The surface this binder covers is a stretch of beta strands and neighbouring loops on a copper resistance protein from Burkholderiaceae. The binder, an 84-residue miniprotein, meets it with three helices and an extended N-terminal loop. All structures and outcomes here come from computer prediction, with no assay behind them.

Target sequence: MNQLNYRWYRCLAPLAAFIATVAFTSSAFAHAMPQKEVPAPTTTVAAPQQVSITFDDPLEPAFSTLTLTNAKGQRVTKNKSQVAADNHKLMTLVLPALSPGRYTAHWAAVALDGHRTHGEYSFRVK

Starting binder: QQQRYEEDDDPLFRELFQAYRELVYALEQAARRGRASEEDRREIRALIQALQRLVYRYQQYRYGQDDFLDEELVEGILEIIASL

Structure prediction before any mutation:
């Protein structure tokens, strides 16, 4: 018998927690929308170490992403964004050292009922 | 123009999301039992294959769109499948 073939179970524990909630999602249109962006849109800030967005609904981590591009449209990092394990409304992208200039955040958010929203916004680094 | 968002009501994306949910549910049920029966393994394998087909169909559908977000989605789902 396969005594040690449970490796794939270990990778899926966080994902399993979201399945039960989708079946009971309210009939209200639960589209996850940004409530707070850090850095805030259209601001000029010192080079941040991360970009984060707090949404008004919990996110499905496997389907939600955040990327950042420089003024030339090039991605600043290959790091994947993460939905915080202790707050599923918070998505964060850890950044390398950024040069001064304009940056555009690109986000896609999938609520627990499967609705996808996406958008973008910009900020400057001084 | 600073905060724009668009709702994405794509039927193929909805199929992809549904297939993913079915796979996760099947894996959760097997994990809860502490071991996977022969029937569980067959079902999970079929669900993985169905999800893989939908991922590739979604890539074909989005081909040429140069959308970083869709590339991240596809890569992430394929990585999850590979870890199984």
């Amino acid at each position: 018998m396969n005594q040690l073939n449970y490796r794939w179970y270990r990778c899926l524990a966080p994902l399993a927690a979201f399945i039960a909630t989708v079946a009971f999602t309210s009939s209200a249109f639960a589209h996850a929308m940004p409530q707070k962006e850090v850095p805030a849109p259209t601001t000029t800030v010192a080079a941040p170490q991360q970009v984060s967005i707090t949404f008004d609904d919990p996110l499905e981590p496997a389907f939600s992403t955040l990327t950042l591009t420089n003024a030339k449209g090039q991605r600043v990092t290959k790091n994947k964004s993460q939905v915080a394990a202790d707050n599923h409304k918070l998505m964060t992208l850890v950044l390398p050292a950024l040069s001064p200039g304009r940056y555009t955040a690109h986000w896609a958010a999938v609520a627990l009922d499967g609705h996808r929203t996406h958008g973008e916004y910009s900020f400057r680094v001084k | 123009q600073q905060q724009r968002y668009e709702e994405d009501d794509d039927p193929l994306f909805r199929e992809l999301f549904q297939a993913y949910r079915e796979l996760v549910y099947a894996l959760e049920q097997a994990a809860r039992r502490g071991r996977a029966s022969e029937e569980d393994r067959r079902e999970i394998r079929a669900l993985i294959q169905a999800l893989q087909r939908l991922v590739y169909r979604y890539q074909q559908y989005r081909y040429g769109q140069d959308d970083f977000l869709d590339e991240e989605l596809v890569e992430g789902i394929l990585e999850i499948i590979a870890s199984l």

Each round makes substitutions in the binder and compares the result with the reference, the best design so far.

## Round 1: Positions 20 and 73

Problem: Binder Tyr20, in helix 1, and Leu73, in helix 3, both rest against the target's Phe63. Does changing tyrosine 20 to leucine and leucine 73 to isoleucine affect binding?

Solution: It seems to: predicted binding weakens sharply, and the starting design remains the reference. The variant finds no reliable placement on the target. Both new residues are hydrophobic, so shape may matter around Phe63, but we cannot separate their effects.

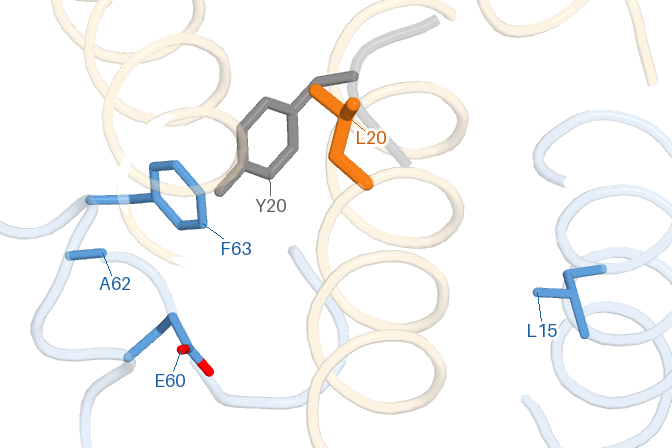
Tyrosine 20 to leucine near target Glu60, Ala62 and Phe63, with the old side chain gray, the new one orange and target residues blue. The close-ups each come from a single predicted structure, whose polar contacts are dashed; the text follows the consensus of the predictions, so the two can differ.

## Round 2: Positions 7 and 14

Problem: Binder Glu7, in the N-terminal loop, lies against target His31, while Arg14 in helix 1 grazes target His115. Does changing glutamate 7 to lysine and arginine 14 to histidine improve affinity?

Solution: No, predicted affinity is steady, and neither is kept. Lys7 only brushes target Arg116, His14 makes no lasting contact, and binder Arg4 loses its backbone hydrogen bond to target Glu120. The lost contacts appear dispensable here.

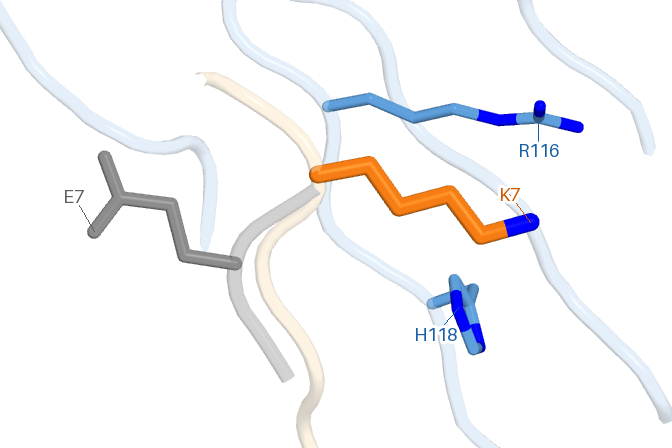
Glutamate 7 to lysine, with target Arg116 and His118.

## Round 3: Position 69

Problem: Binder Leu69, in helix 3, sits on the target's strands at Thr65, His106 and Trp107. How does binding shift, if at all, with leucine 69 to tyrosine?

Solution: It doesn't shift appreciably in the prediction, so leucine stays. Tyr69 leaves Thr65, lies across target His106, Trp107, Ala108 and His118, and hydrogen-bonds to the backbone of Gly119. Binder Tyr20 also gains a hydrogen bond to target Glu60. There seems to be room for a ring, but wider contact brings no advantage.

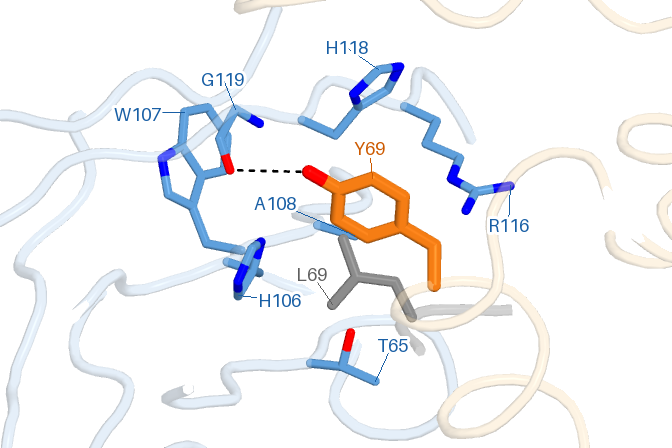
Leucine 69 to tyrosine, with target Thr65, His106, Trp107, Ala108, His118 and Gly119.

## Round 4: Position 20

Problem: Return to binder Tyr20, which leans on target Phe63. Does tyrosine 20 to glycine compromise binding relative to the reference?

Solution: Yes, predicted binding is badly compromised, and tyrosine stays. No convincing complex emerges. Glycine removes the ring that meets Phe63 and also tends to destabilize helices; either could explain the loss.

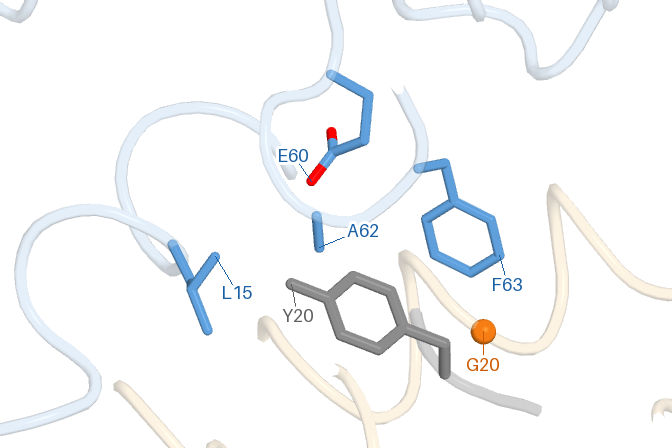
Tyrosine 20 to glycine, laid onto the reference pose beside target Glu60, Ala62 and Phe63.

## Round 5: Position 2

Problem: Binder Gln2, near the tip of the N-terminal loop, just skims target Pro41. Suppose we are deciding whether to order glutamine 2 to histidine: does it bind better or worse?

Solution: Neither; it is predicted to be about the same, and the reference stands. His2 has no persistent partner on the target, so the substitution probably gives up little and adds little.

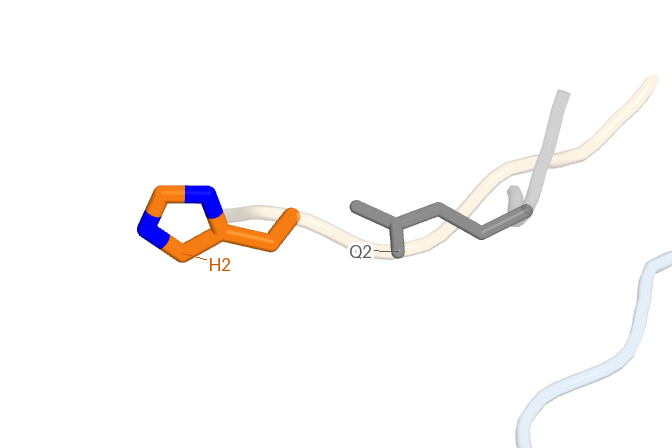
Glutamine 2 to histidine, with no target residue close enough to draw.

## Round 6: Positions 36 and 69

Problem: Binder Ala36 sits in a loop without stable target contact, and Leu69 rests on target Thr65, His106 and Trp107. With alanine 36 to proline and leucine 69 to asparagine, does the binder gain or lose affinity?

Solution: It gains a great deal of predicted affinity and becomes the reference. Asn69 hydrogen-bonds to target Thr65 and the backbone of His106, and also touches Ala108. The pose shifts, with binder Glu72 reaching target Lys80 and binder Arg4 losing its backbone bond to target Glu120. A short amide plausibly suits these polar strand groups. Pro36 stays off the target but could stiffen its loop, so the credit belongs to the pair.

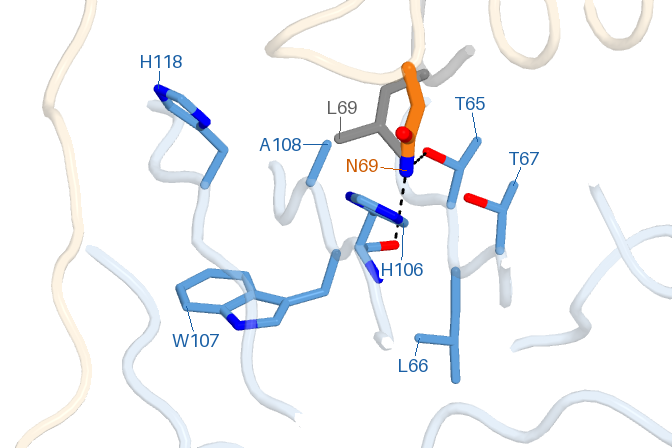
Leucine 69 to asparagine, with target Thr65, Thr67, His106 and Ala108.

## Round 7: Position 10

Problem: Binder Asp10, in the loop just before helix 1, has no regular contact with the target. Does aspartate 10 to tryptophan affect binding?

Solution: It seems to: predicted binding weakens greatly, and aspartate stays. The variant cannot be placed with confidence, and the contacts do not explain why. Aspartate often caps the start of a helix, so a bulky ring here may disturb the binder's own shape.

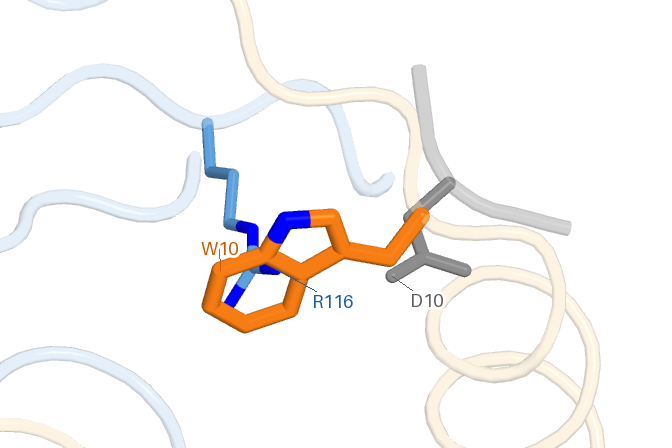
Aspartate 10 to tryptophan, laid onto the reference pose near target Arg116.

## Round 8: Positions 16 and 68

Problem: Binder Leu16, in helix 1, touches target Phe63, while Phe68 in helix 3 has no consistent target contact at this stage. Does changing leucine 16 to isoleucine and phenylalanine 68 to glutamine improve affinity?

Solution: No, predicted affinity drops, and both are discarded. Ile16 still meets Phe63, and Gln68 lies against target Thr67 and Arg75, so the contacts offer no clear cause. Isoleucine's lower helix preference or the loss of the aromatic ring might contribute.

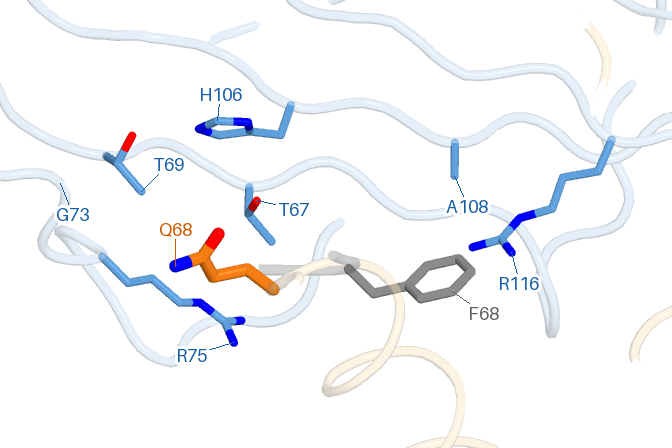
Phenylalanine 68 to glutamine, with target Thr67, Thr69 and Arg75.

## Round 9: Position 2

Problem: In the present reference, binder Gln2 holds no stable contact with the target. How does binding shift, if at all, with glutamine 2 to asparagine?

Solution: It shifts upward in the prediction, and Asn2 joins the reference. The new residue lies against target Tyr121, and binder Tyr5 gains a backbone hydrogen bond to target His118. Binder Glu72 moves its packing from target Lys80 to Arg75. The shorter amide may help the loop settle along the target's strand, whereas histidine, in an earlier background, finds no partner.

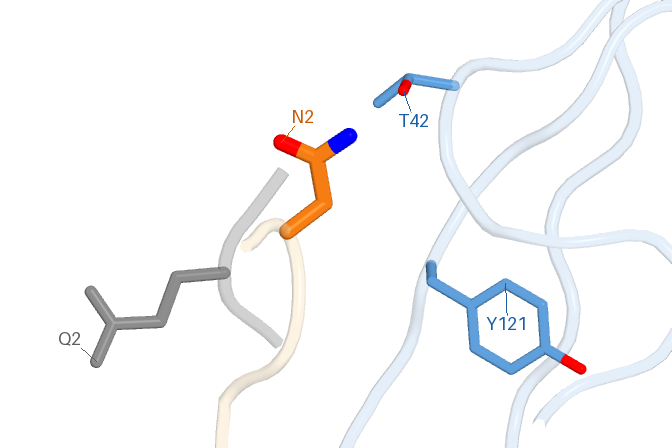
Glutamine 2 to asparagine, with target Thr42 and Tyr121.

## Round 10: Position 72

Problem: Binder Glu72, in helix 3, lies against target Thr65 and Arg75 and forms a salt bridge with that arginine. Does glutamate 72 to alanine compromise binding?

Solution: Yes, the predicted loss is large, and glutamate stays. Ala72 keeps only the Thr65 contact. Binder Asn69 loses a hydrogen bond to target Thr67, and binder Tyr5 its backbone bond to target His118, despite some new contacts elsewhere. The salt bridge probably helps hold helix 3 in place.

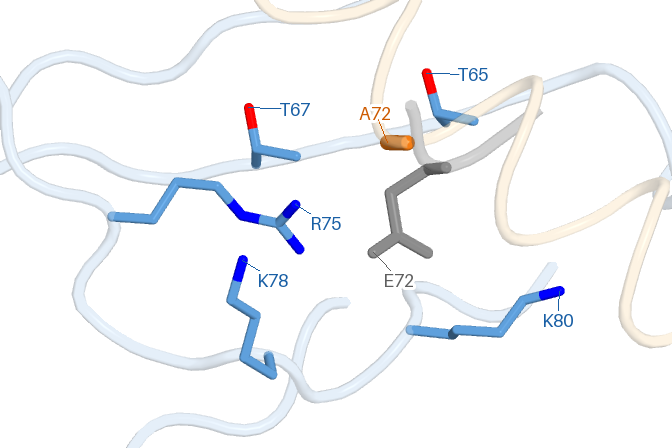
Glutamate 72 to alanine, with target Thr65, Arg75 and Lys80.

## Round 11: Position 69

Problem: Binder Asn69 now hydrogen-bonds to target Thr65, Thr67 and the backbone of His106. If we order asparagine 69 to glutamate, should we expect better or worse binding?

Solution: Worse; predicted binding drops steeply, and asparagine stays. Glu69 touches target His106 and Ala108 but makes none of those bonds, and binder Tyr5 again loses its backbone bond to target His118. Glutamate is longer, charged and cannot donate a hydrogen bond through its side chain, so polarity alone seems insufficient.

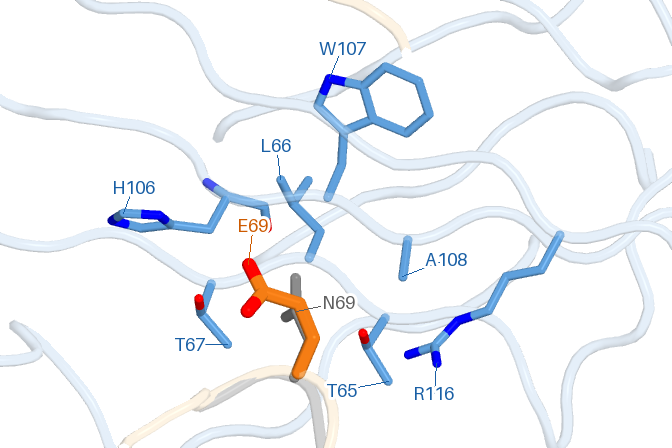
Asparagine 69 to glutamate, with target Thr65, Thr67, His106 and Ala108.

## Round 12: Positions 16 and 72

Problem: Binder Leu16 rests on target Phe63, and binder Glu72 pairs with target Arg75. With leucine 16 to histidine and glutamate 72 to leucine, is affinity gained or lost?

Solution: Much of the predicted affinity is lost, so the reference holds. No dependable pose appears. Leucine cannot form the salt bridge, which fits round 10, though a polar histidine beside Phe63 could also do harm.

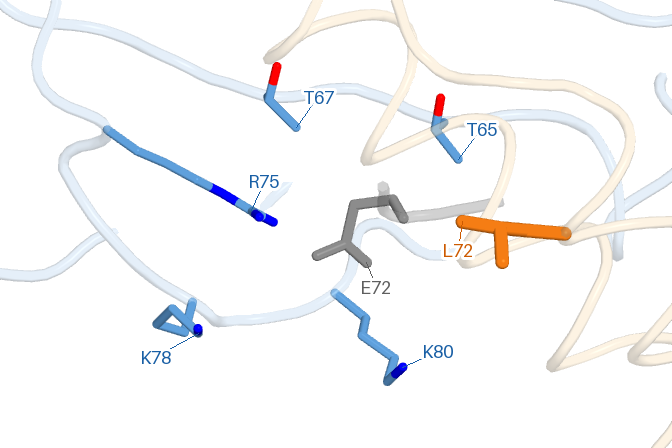
Glutamate 72 to leucine, laid onto the reference pose near target Thr65, Arg75 and Lys80.

## Round 13: Positions 6 and 76

Problem: Binder Glu6, in the N-terminal loop, grazes target Arg116 and Thr117, and Gly76 in helix 3 grazes target Lys80. Does changing glutamate 6 to alanine and glycine 76 to glutamate affect binding?

Solution: It seems to: predicted binding weakens, and neither is kept. Ala6 forms a backbone hydrogen bond with target His118 as binder Tyr5 loses its own. Glu76 only brushes target Ala62 and Lys80. Binder Phe68 leaves target Thr67 and Thr69, and binder Arg62 approaches the like-charged target Arg116. These rearrangements may be costly, but we cannot assign them to either substitution.

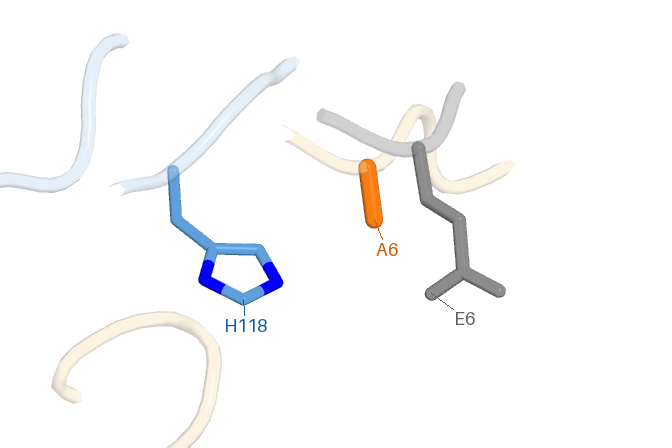
Glutamate 6 to alanine, with target His118.

## Round 14: Positions 35 and 73

Problem: Binder Arg35 lies in a loop with no sustained target contact, and Leu73 presses on target Phe63. Does changing arginine 35 to glycine and leucine 73 to methionine improve affinity?

Solution: Yes, predicted affinity improves, and both enter the reference. Met73 keeps the Phe63 contact, Gly35 stays clear of the target, and binder Glu72 moves its packing from target Arg75 to Lys80. Flexible methionine may fit the ring more closely, or glycine may ease the turn before Pro36; this round cannot distinguish them.

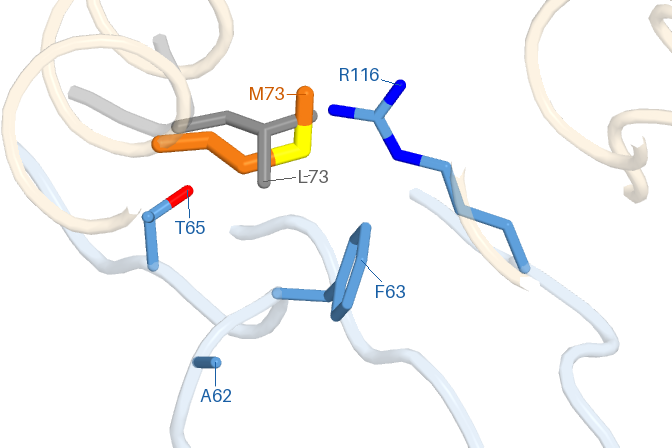
Leucine 73 to methionine, with target Ala62, Phe63, Thr65 and Arg116.

## Round 15: Position 73

Problem: Binder Met73 now sits against target Phe63. How does binding shift, if at all, with methionine 73 to tyrosine?

Solution: It shifts far downward in the prediction, and methionine stays. Tyr73 reaches target Val110 as well as Phe63, but the pose moves. Although binder Asp10 gains a salt bridge to target Arg116, binder Phe68 comes away from target Thr67, Thr69 and Arg75. The rigid ring is probably too bulky for this spot.

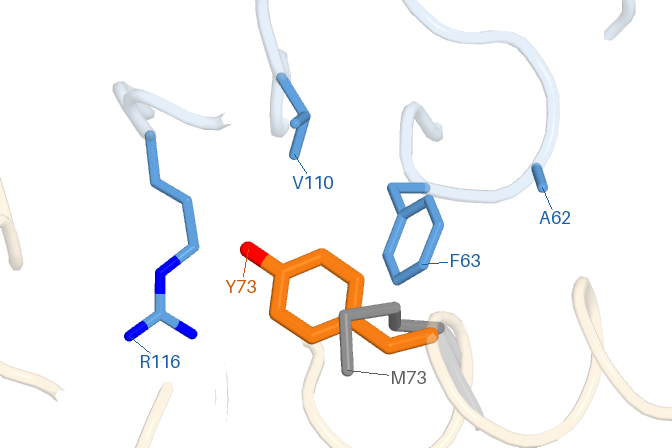
Methionine 73 to tyrosine, with target Ala62, Phe63, Val110 and Arg116.

## Round 16: Positions 7 and 75

Problem: Binder Glu7 now hydrogen-bonds to target His31, and Glu75 in helix 3 forms a salt bridge with target Lys80. Does changing glutamate 7 to proline and glutamate 75 to alanine compromise binding?

Solution: Yes, predicted binding suffers heavily, and both glutamates stay. Pro7 and Ala75 merely skim those partners, and binder Phe68 again leaves target Thr67, Thr69 and Arg75. Since round 2 tolerates lysine at position 7, the lost salt bridge or proline's backbone constraint seems likelier than the lost His31 bond, though neither is isolated.

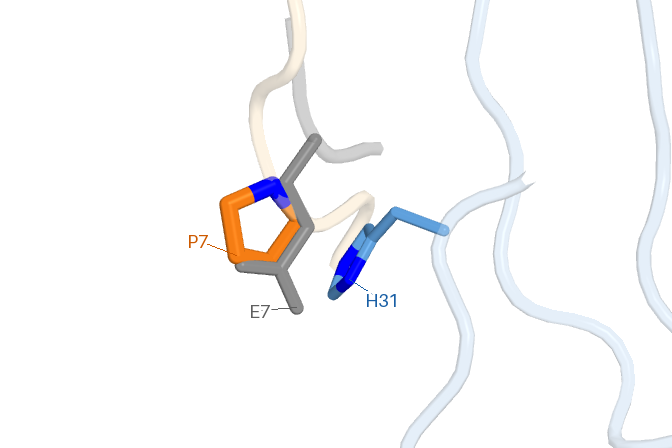
Glutamate 7 to proline, with target His31.

## What the target wants

The best design is that of round 14, predicted to bind far better than the start. It carries glutamine 2 to asparagine, arginine 35 to glycine, alanine 36 to proline, leucine 69 to asparagine and leucine 73 to methionine.

Final binder: QNQRYEEDDDPLFRELFQAYRELVYALEQAARRGGPSEEDRREIRALIQALQRLVYRYQQYRYGQDDFNDEEMVEGILEIIASL

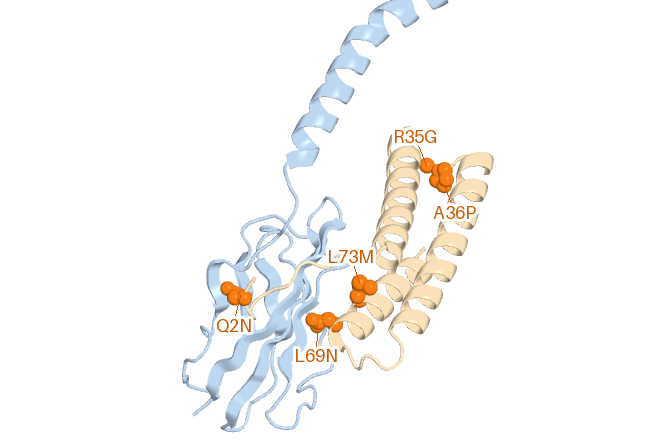
The whole final complex, with the target pale blue, the binder pale orange and side chains that differ from the start as orange spheres.

The predictions favor a fitted hydrophobic cluster around target Phe63, supplied by binder Phe13, Leu16, Phe17, Tyr20, Met73 and Ile77. They favor keeping the ring at position 20 and a flexible nonpolar chain at 73.

Beside that cluster, they favor a short, neutral amide at binder position 69 for target Thr65, Thr67 and His106, and glutamate at 72 for target Arg75. In the final model, binder Glu75 and Glu79 pair with target Lys80, and binder Asp8 and Asp70 with target Arg116, though none of these four is tested alone. The binder's N-terminal loop makes backbone bonds to target Arg116 and His118, and asparagine is preferred at its position 2.

The predictions argue against glycine at binder position 20, tryptophan at 10, glutamate at 69, tyrosine at 73 and removing the charge at 72. Here, suitable shape and chemistry appear to matter more than simply touching more of the target.